Minibinder variants against Nocardia farcinica L-2,4-diaminobutyric acid acetyltransferase

The surface this binder covers on Nocardia farcinica L-2,4-diaminobutyric acid acetyltransferase centres on an alanine-rich helix that ends in arginines, with a glycine-rich loop beside it. The binder is a 72-residue miniprotein. All structures and binding effects here are computed, not measured at the bench.

Target sequence: MSLQTLSTPTAEPVEEPRPVEAPWQVSDRIGTALLRAPQLGDAAEIWRIAKDSRVLDTNSSYAYLLWCRDFPGTTVVAEVDGRAVGFVIGYLRPESPDTVFVWQVAVSPTERGRGTGTALIQKLLDRVAPHGVTALETTISPDNPASIAMFAAVARRRGAQLTKQPLFDAGVFPDEHAPEDLYRIAPIAQEIR

Starting binder: DEYYITGRFLTTDDGADPDDESNVQTMTFKKELYTPEQVEKLESLVKQYDALDDKSSKAAEDLIDQIADVIN

Structure prediction before any mutation:
Amino acid sequence: MSLQTLSTPTAEPVEEPRPVEAPWQVSDRIGTALLRAPQLGDAAEIWRIAKDSRVLDTNSSYAYLLWCRDFPGTTVVAEVDGRAVGFVIGYLRPESPDTVFVWQVAVSPTERGRGTGTALIQKLLDRVAPHGVTALETTISPDNPASIAMFAAVARRRGAQLTKQPLFDAGVFPDEHAPEDLYRIAPIAQEIR
Amino acid sequence: DEYYITGRFLTTDDGADPDDESNVQTMTFKKELYTPEQVEKLESLVKQYDALDDKSSKAAEDLIDQIADVIN
């Protein structure tokens, strides 16, 4: 029994027991991609997707291992033929847990053009809705129009507002780095269980 | 442009005033980040969006969503 299981005292799951594997895998397709929870084996492929994006910061591979192990509730993987082709990683903000922060989202170049990036964000929002999440935040560099368009589409499909404000200008980074603007999608309607 | 696809999109909720620059996002797509097939599709979608009279219409929203799907 892991300490994480013991330290997460939820009174109970939803009203009745549900088969987890079948509804998740069957209902979570977009085209040929399956949207699923992460496994440790995904970390290397996720790291490579981030590295190959040319616009995302590449974290150490260790960070992706930690996200796959410790943040499965805020990590979604898109899989084609047994291999990861897209991902989203994030966390619930500790000081504002009604807000999920999306750290990174990316889709392999060979998977782009199928709506997989938007679907990853939508799946994340569905996964965190039972925890009372009503807002999404992320940071986007102004030179990343793909991400801007993706989050704008999410906001529109959810009937939520998308707002933008400066957060980290280039001068606060100790290295050469584009600024990061804060984008917020709110209010996200909370589904009734 | 030989290296870029550029478009001006209404990126807020329906009914937004397009003369209010806070509702408009200029997006510039670097062609090198996409396959030739994706570039061709993206160019076509941006042209279709640009040709619409009502940028707050459902047709316009559907085009922006298709653009987002091509590049993501």

At the start, the binder's second strand rests Met27 and Phe29 on target Pro145. Its second helix sets Ala68 and Ile71 against target alanines, while Asp65 and Asp69 form salt bridges with target Arg156 and Arg157. Each mutant is built from and compared with the reference, the best design so far.

Changing the binder's C-terminal asparagine 72 to phenylalanine is predicted to diminish binding. Asn72 donates a hydrogen bond to the backbone of target Ala146 and lies against target Met150. A phenyl ring cannot make that bond and may be too bulky here, although the mutant has no reliable pose to confirm this.

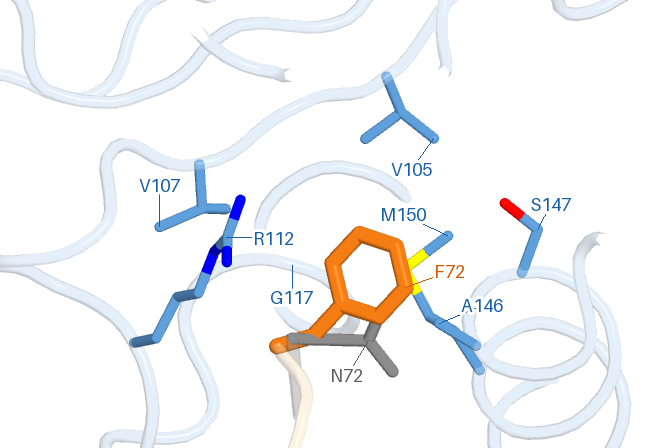
Asparagine 72 to phenylalanine near target Gly117, Ala146 and Met150, with the old side chain gray, the new one orange and target residues blue. Throughout, dashed lines are the polar contacts of just the one model drawn; the description keeps to bonds found in a majority of the models.

With aspartate 14 to alanine, predicted affinity increases slightly. Neither side chain at this loop position keeps a lasting contact with the target, so the contacts do not explain the gain. This mutant becomes the reference.

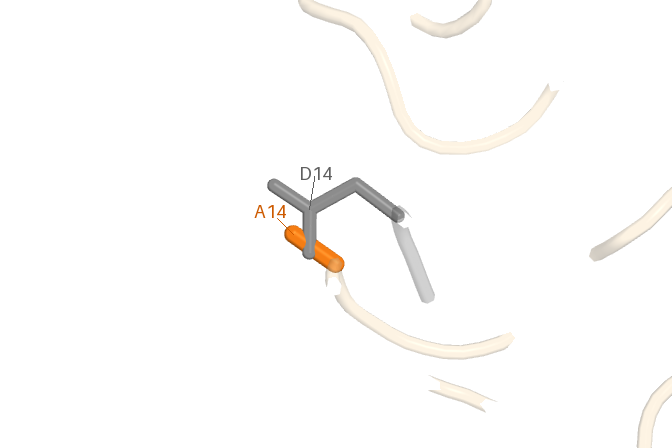
Aspartate 14 to alanine, with no target residue near enough to draw.

Leucine 33 to tryptophan is predicted to be deleterious. This loop leucine only grazes target Arg54 and Arg112, yet the mutant cannot be placed with confidence. The large indole may not fit at this edge of the interface.

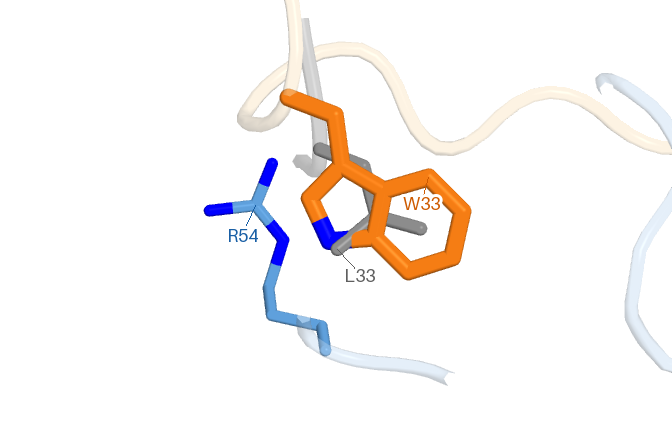
Leucine 33 to tryptophan beside target Arg54.

For leucine 10 to glutamate together with serine 22 to isoleucine, the predicted effect is negative. Neither Leu10 in the first strand nor Ser22 in a loop holds on to the target, and the mutant's pose is uncertain. The cost may lie in the binder's own fold, and either change could be responsible.

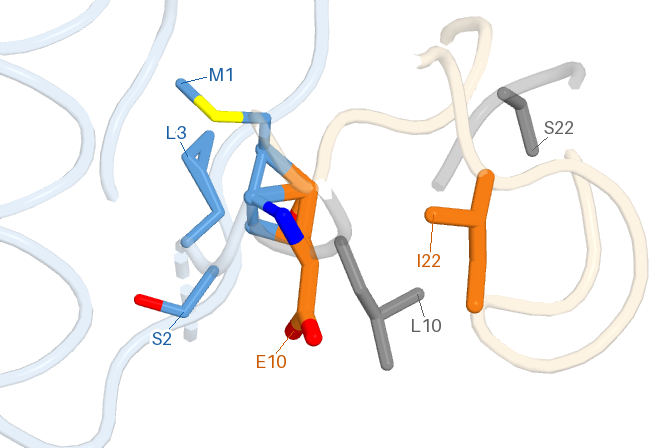
Leucine 10 to glutamate and serine 22 to isoleucine, with target Met1, Ser2 and Leu3.

Threonine 12 to glycine is predicted to be neutral. Both residues merely brush the target, but with glycine the surrounding loop engages: Thr11 meets target Leu162, and Asp13 forms a backbone hydrogen bond with target Ala160. Meanwhile Met27 and Asp69 lose their packing against target Pro145 and Gly115, perhaps cancelling the gain. The reference keeps Thr12.

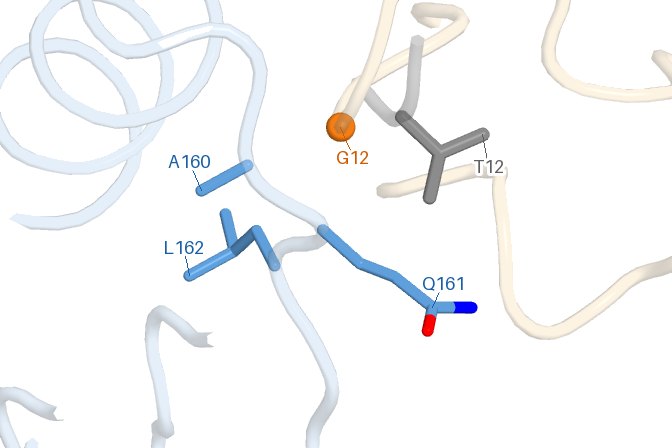
Threonine 12 to glycine near target Ala160, Gln161 and Leu162.

Predicted affinity decreases with glutamine 25 to tryptophan. Gln25, in the second strand, lies against target Ile148. The mutant has no dependable pose, possibly because a rigid ring system cannot settle where the flexible glutamine does.

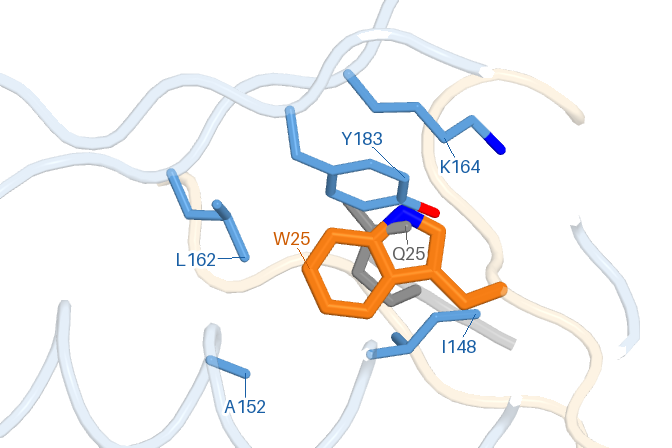
Glutamine 25 to tryptophan among target Ile148, Leu162, Lys164 and Tyr183.

Glutamine 25 to valine is also predicted to diminish binding. Valine generally suits strands, but it lacks the reach and polar tip of the glutamine that meets target Ile148, and placement is again uncertain. Since large and small hydrophobic replacements both lose, the position seems to prefer a long, slim, polar side chain.

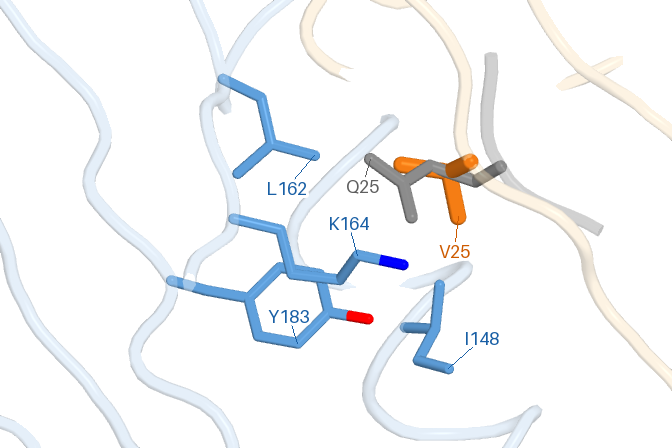
Glutamine 25 to valine with target Ile148, Lys164 and Tyr183.

Pairing aspartate 13 to glycine with threonine 28 to serine leaves predicted affinity about the same. Gly13 skims target Gln161 and Leu162, where the aspartate has no stable contact, and strand position 28 stays at the fringe of target Pro145. Ala14, Gln25 and Leu33 pick up contacts with target Gln161, Lys164 and Arg54 respectively, to no evident benefit. Neither change is kept.

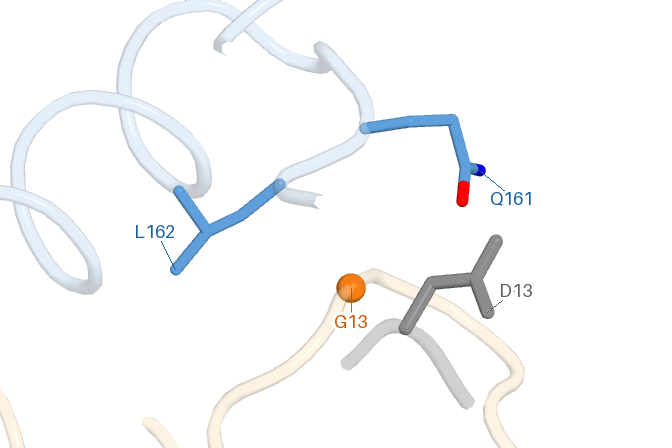
Aspartate 13 to glycine near target Gln161 and Leu162, with the old binder overlaid on the new pose.

Alanine 60 to leucine with asparagine 72 to leucine is predicted to be neutral. Position 60, in the second helix, stays off the target. Leu72 gives up the hydrogen bond to target Ala146, but rests on target Ala149 and Met150 and bonds through its backbone to the glycine-rich loop. The binder shifts, gaining contacts with target Pro142 and Lys164 while Glu61, Ala68 and Asp69 lose packing. This looks like an even trade, and the reference stands.

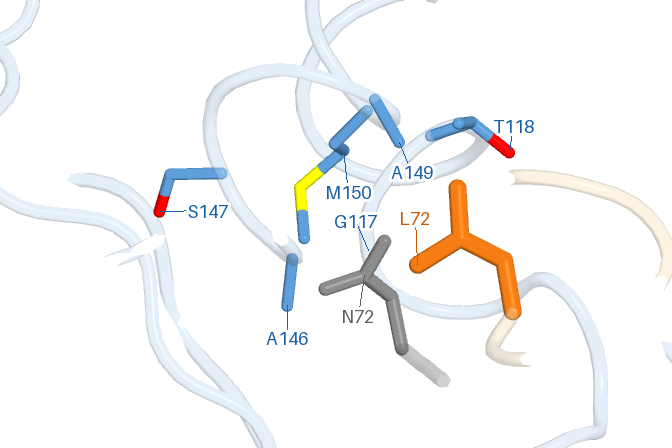
Asparagine 72 to leucine beside target Ala146, Ala149 and Met150.

Alanine 68 to tryptophan has a negative predicted effect. Ala68 sits against target Ala149, where small side chains let the helices approach closely. Tryptophan probably forces them apart, consistent with the lack of a well-defined pose.

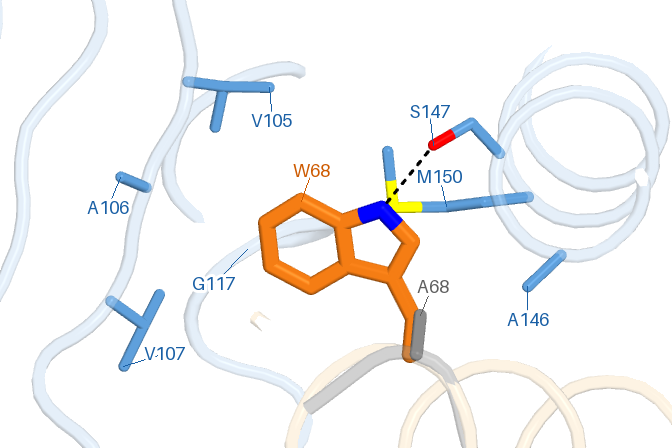
Alanine 68 to tryptophan near target Val107, Ala146 and Met150, with the old binder overlaid on the new pose.

The mutant combining leucine 10 to asparagine and threonine 11 to tyrosine is predicted to be deleterious. Leu10 has no persistent target contact, Thr11 lightly touches target Ala152 and Leu162, and the new pose is unreliable. Both polar replacements of Leu10 accompany a loss, which hints at a structural role, but neither is tested alone.

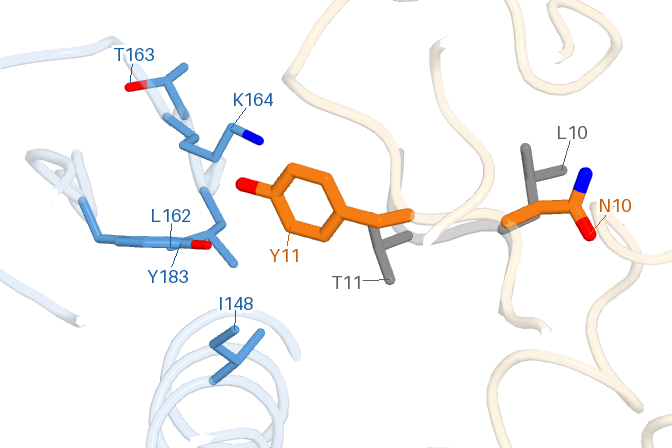
Leucine 10 to asparagine and threonine 11 to tyrosine near target Ile148, Leu162 and Tyr183, with the old binder overlaid on the new pose.

With phenylalanine 29 to leucine, predicted affinity decreases. Phe29 lies on target Pro145, and aromatic faces pair well with proline rings. Leucine keeps the hydrophobic character but yields no trustworthy pose, suggesting that the flat ring itself matters.

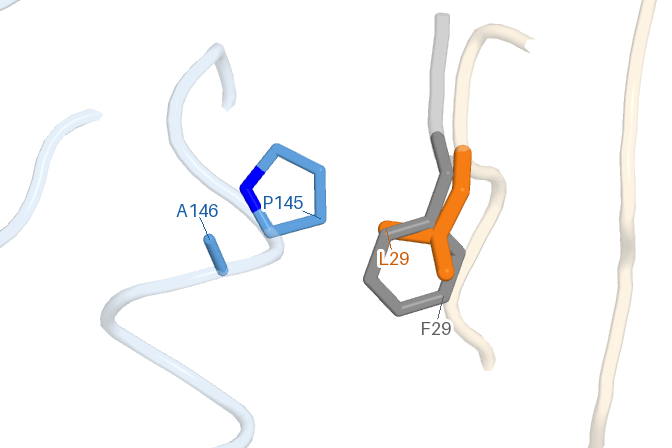
Phenylalanine 29 to leucine beside target Pro145 and Ala146.

Glutamine 38 to leucine together with isoleucine 71 to valine is predicted to boost binding greatly. In the reference, Gln38 of the first helix only grazes target Arg112 and Gly113, whereas Leu38 settles against that glycine. Val71 retains the contact with target Ala146, and the Leu33 backbone gains a hydrogen bond to target Arg112. Leucine may cover the loop better, and the shorter valine may allow a closer fit, but their contributions cannot be separated. Both enter the reference.

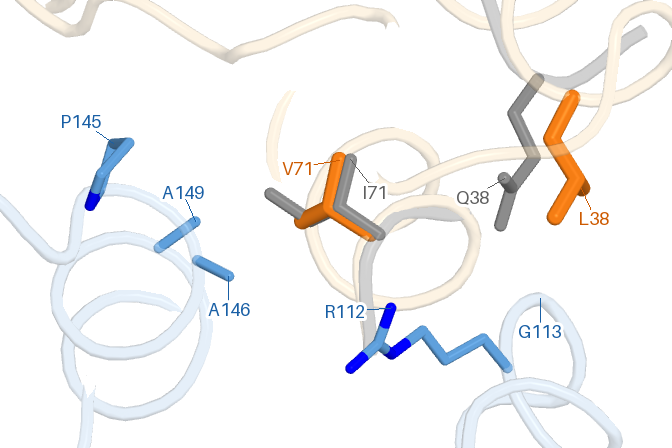
Glutamine 38 to leucine and isoleucine 71 to valine, with target Arg112, Gly113 and Ala146.

Aspartate 69 to serine with valine 71 to glutamate is predicted to diminish binding. Ser69 loses the salt bridge to target Arg157 and the backbone bond to target Gly115. Glu71 still meets target Ala146 but also engages target Arg54 and the target's N-terminus. The binder moves, and although Thr11 and Thr12 gain contacts, Met27, Leu33 and Leu38 lose some of theirs. Relocating the negative charge may draw the binder out of position, though neither change is isolated.

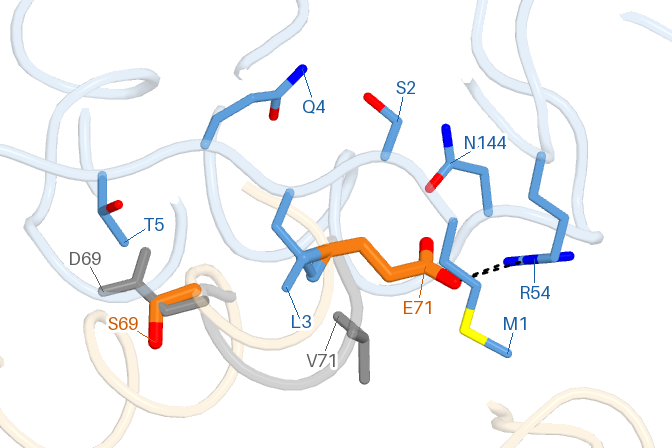
Aspartate 69 to serine and valine 71 to glutamate near target Met1 through Thr5 and Arg54, with the old binder overlaid on the new pose.

Threonine 12 to glycine with isoleucine 64 to phenylalanine is predicted to be beneficial. Position 12 touches the target only lightly before and after. Ile64 has no consistent contact in this reference, while Phe64 spreads over target Ala149, Ala152 and Ala153, whose methyl groups offer a shallow hydrophobic bed for a ring. Phenylalanine is the likelier cause, since Gly12 alone is neutral, albeit in an earlier reference. Both changes are carried forward.

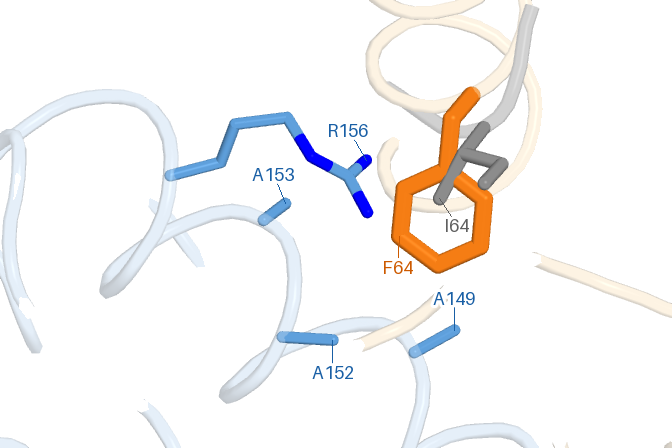
Isoleucine 64 to phenylalanine with target Ala149, Ala152, Ala153 and Arg156.

For threonine 11 to phenylalanine, the predicted effect is negative. Thr11 now rests on target Ala152, and the ring reaches further, to target Ile148, Leu162 and the N-terminus. However, Asp13 leaves target Gln161, Gln25 loses its hydrogen bond to target Tyr183, and Phe64 comes off target Ala153. The added bulk appears to displace more useful contacts than it brings.

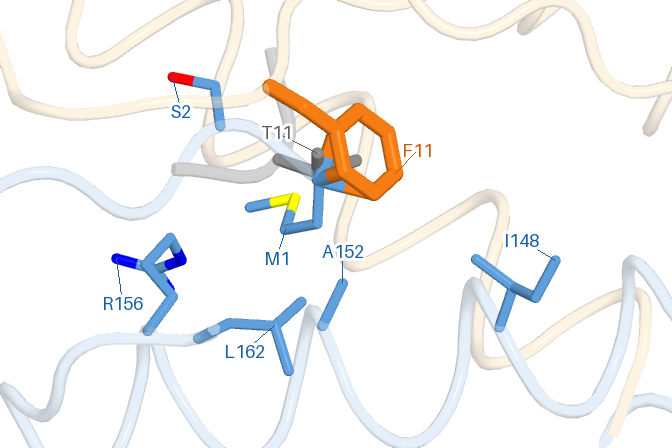
Threonine 11 to phenylalanine among target Met1, Ile148, Ala152 and Leu162.

With aspartate 13 to glycine on its own, predicted affinity increases. Asp13 leans on target Gln161, whereas Gly13 makes only glancing contacts. Its neighbours Gly12 and Ala14, however, gain backbone hydrogen bonds to target Leu162 and Ala160, and Ala14 meets target Gly159, while Met27 leaves target Ala149. Consecutive glycines probably let the loop lie along the target's backbone. The earlier neutral mutant with Gly13 has Thr12 and Ser28, among other differences, so context seems to matter. Gly13 joins the reference.

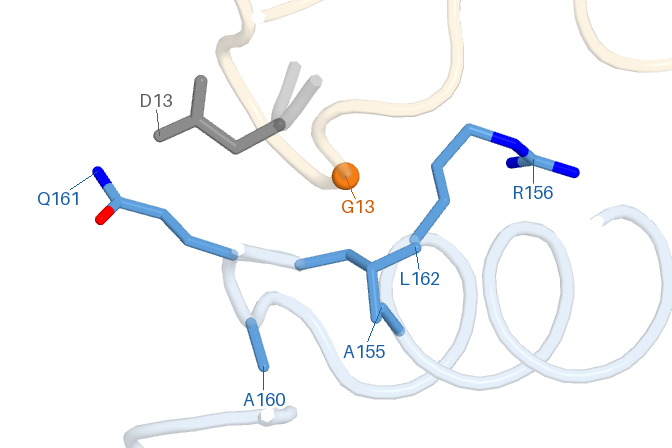
Aspartate 13 to glycine near target Arg156, Ala160, Gln161 and Leu162.

Aspartate 65 to glutamine is predicted to be neutral. The salt bridge to target Arg156 and packing against target Arg157 give way to packing on target Ala153 and a hydrogen bond to its backbone. The Gly13 backbone now bonds to target Arg156, and Tyr34 and Leu38 reach target Arg112, which may compensate. Asp65 stays.

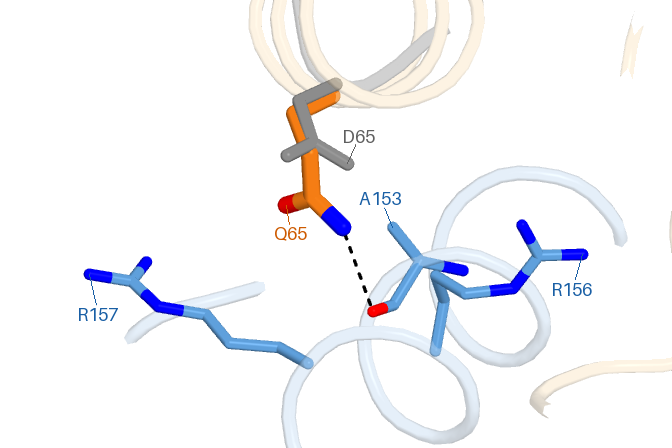
Aspartate 65 to glutamine beside target Ala153, Arg156 and Arg157.

The best design overall carries threonine 12 to glycine, aspartate 13 to glycine, aspartate 14 to alanine, glutamine 38 to leucine, isoleucine 64 to phenylalanine and isoleucine 71 to valine. It is predicted to bind far better than the start, and its interface is modelled with confidence.

Final binder: DEYYITGRFLTGGAGADPDDESNVQTMTFKKELYTPELVEKLESLVKQYDALDDKSSKAAEDLFDQIADVVN

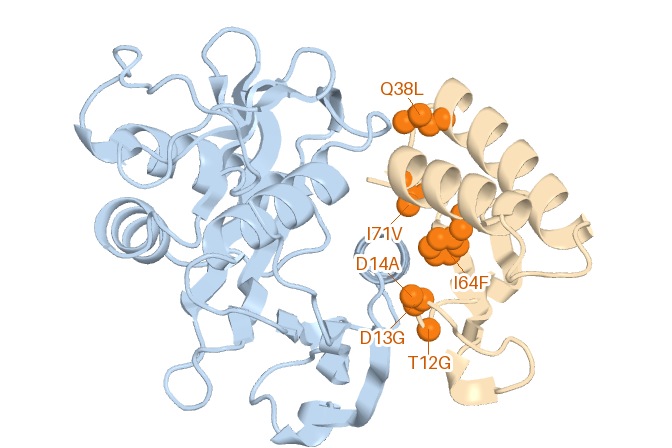
The final complex, with the target pale blue, the binder pale orange and side chains that differ from the start as orange spheres.

Against the target's alanine-rich helix, the predictions favor a close hydrophobic fit: an aromatic ring at binder position 64, a small residue at 68, and Met27 and an aromatic Phe29 over target Pro145. They strongly favor Leu38 and Val71 as a pair, facing target Gly113 and Ala146. Around this core, Glu61 and Asp65 pair with target Arg156, though glutamine serves about as well at 65. Asp69 and Asn72 hold the glycine-rich loop through their backbones, and the amides of Asn72 and Gln25 bond to target Ala146 and Tyr183.

At binder positions 12 to 14, the predictions favor glycines followed by alanine, a loop whose backbone can pair with target Ala160 and Leu162. They disfavor bulky aromatics at binder positions 11, 25, 33, 68 and 72, valine at 25 and leucine at 29. On the weaker evidence of paired changes, they also argue against a polar residue at 10 and against moving the negative charge from 69 to 71.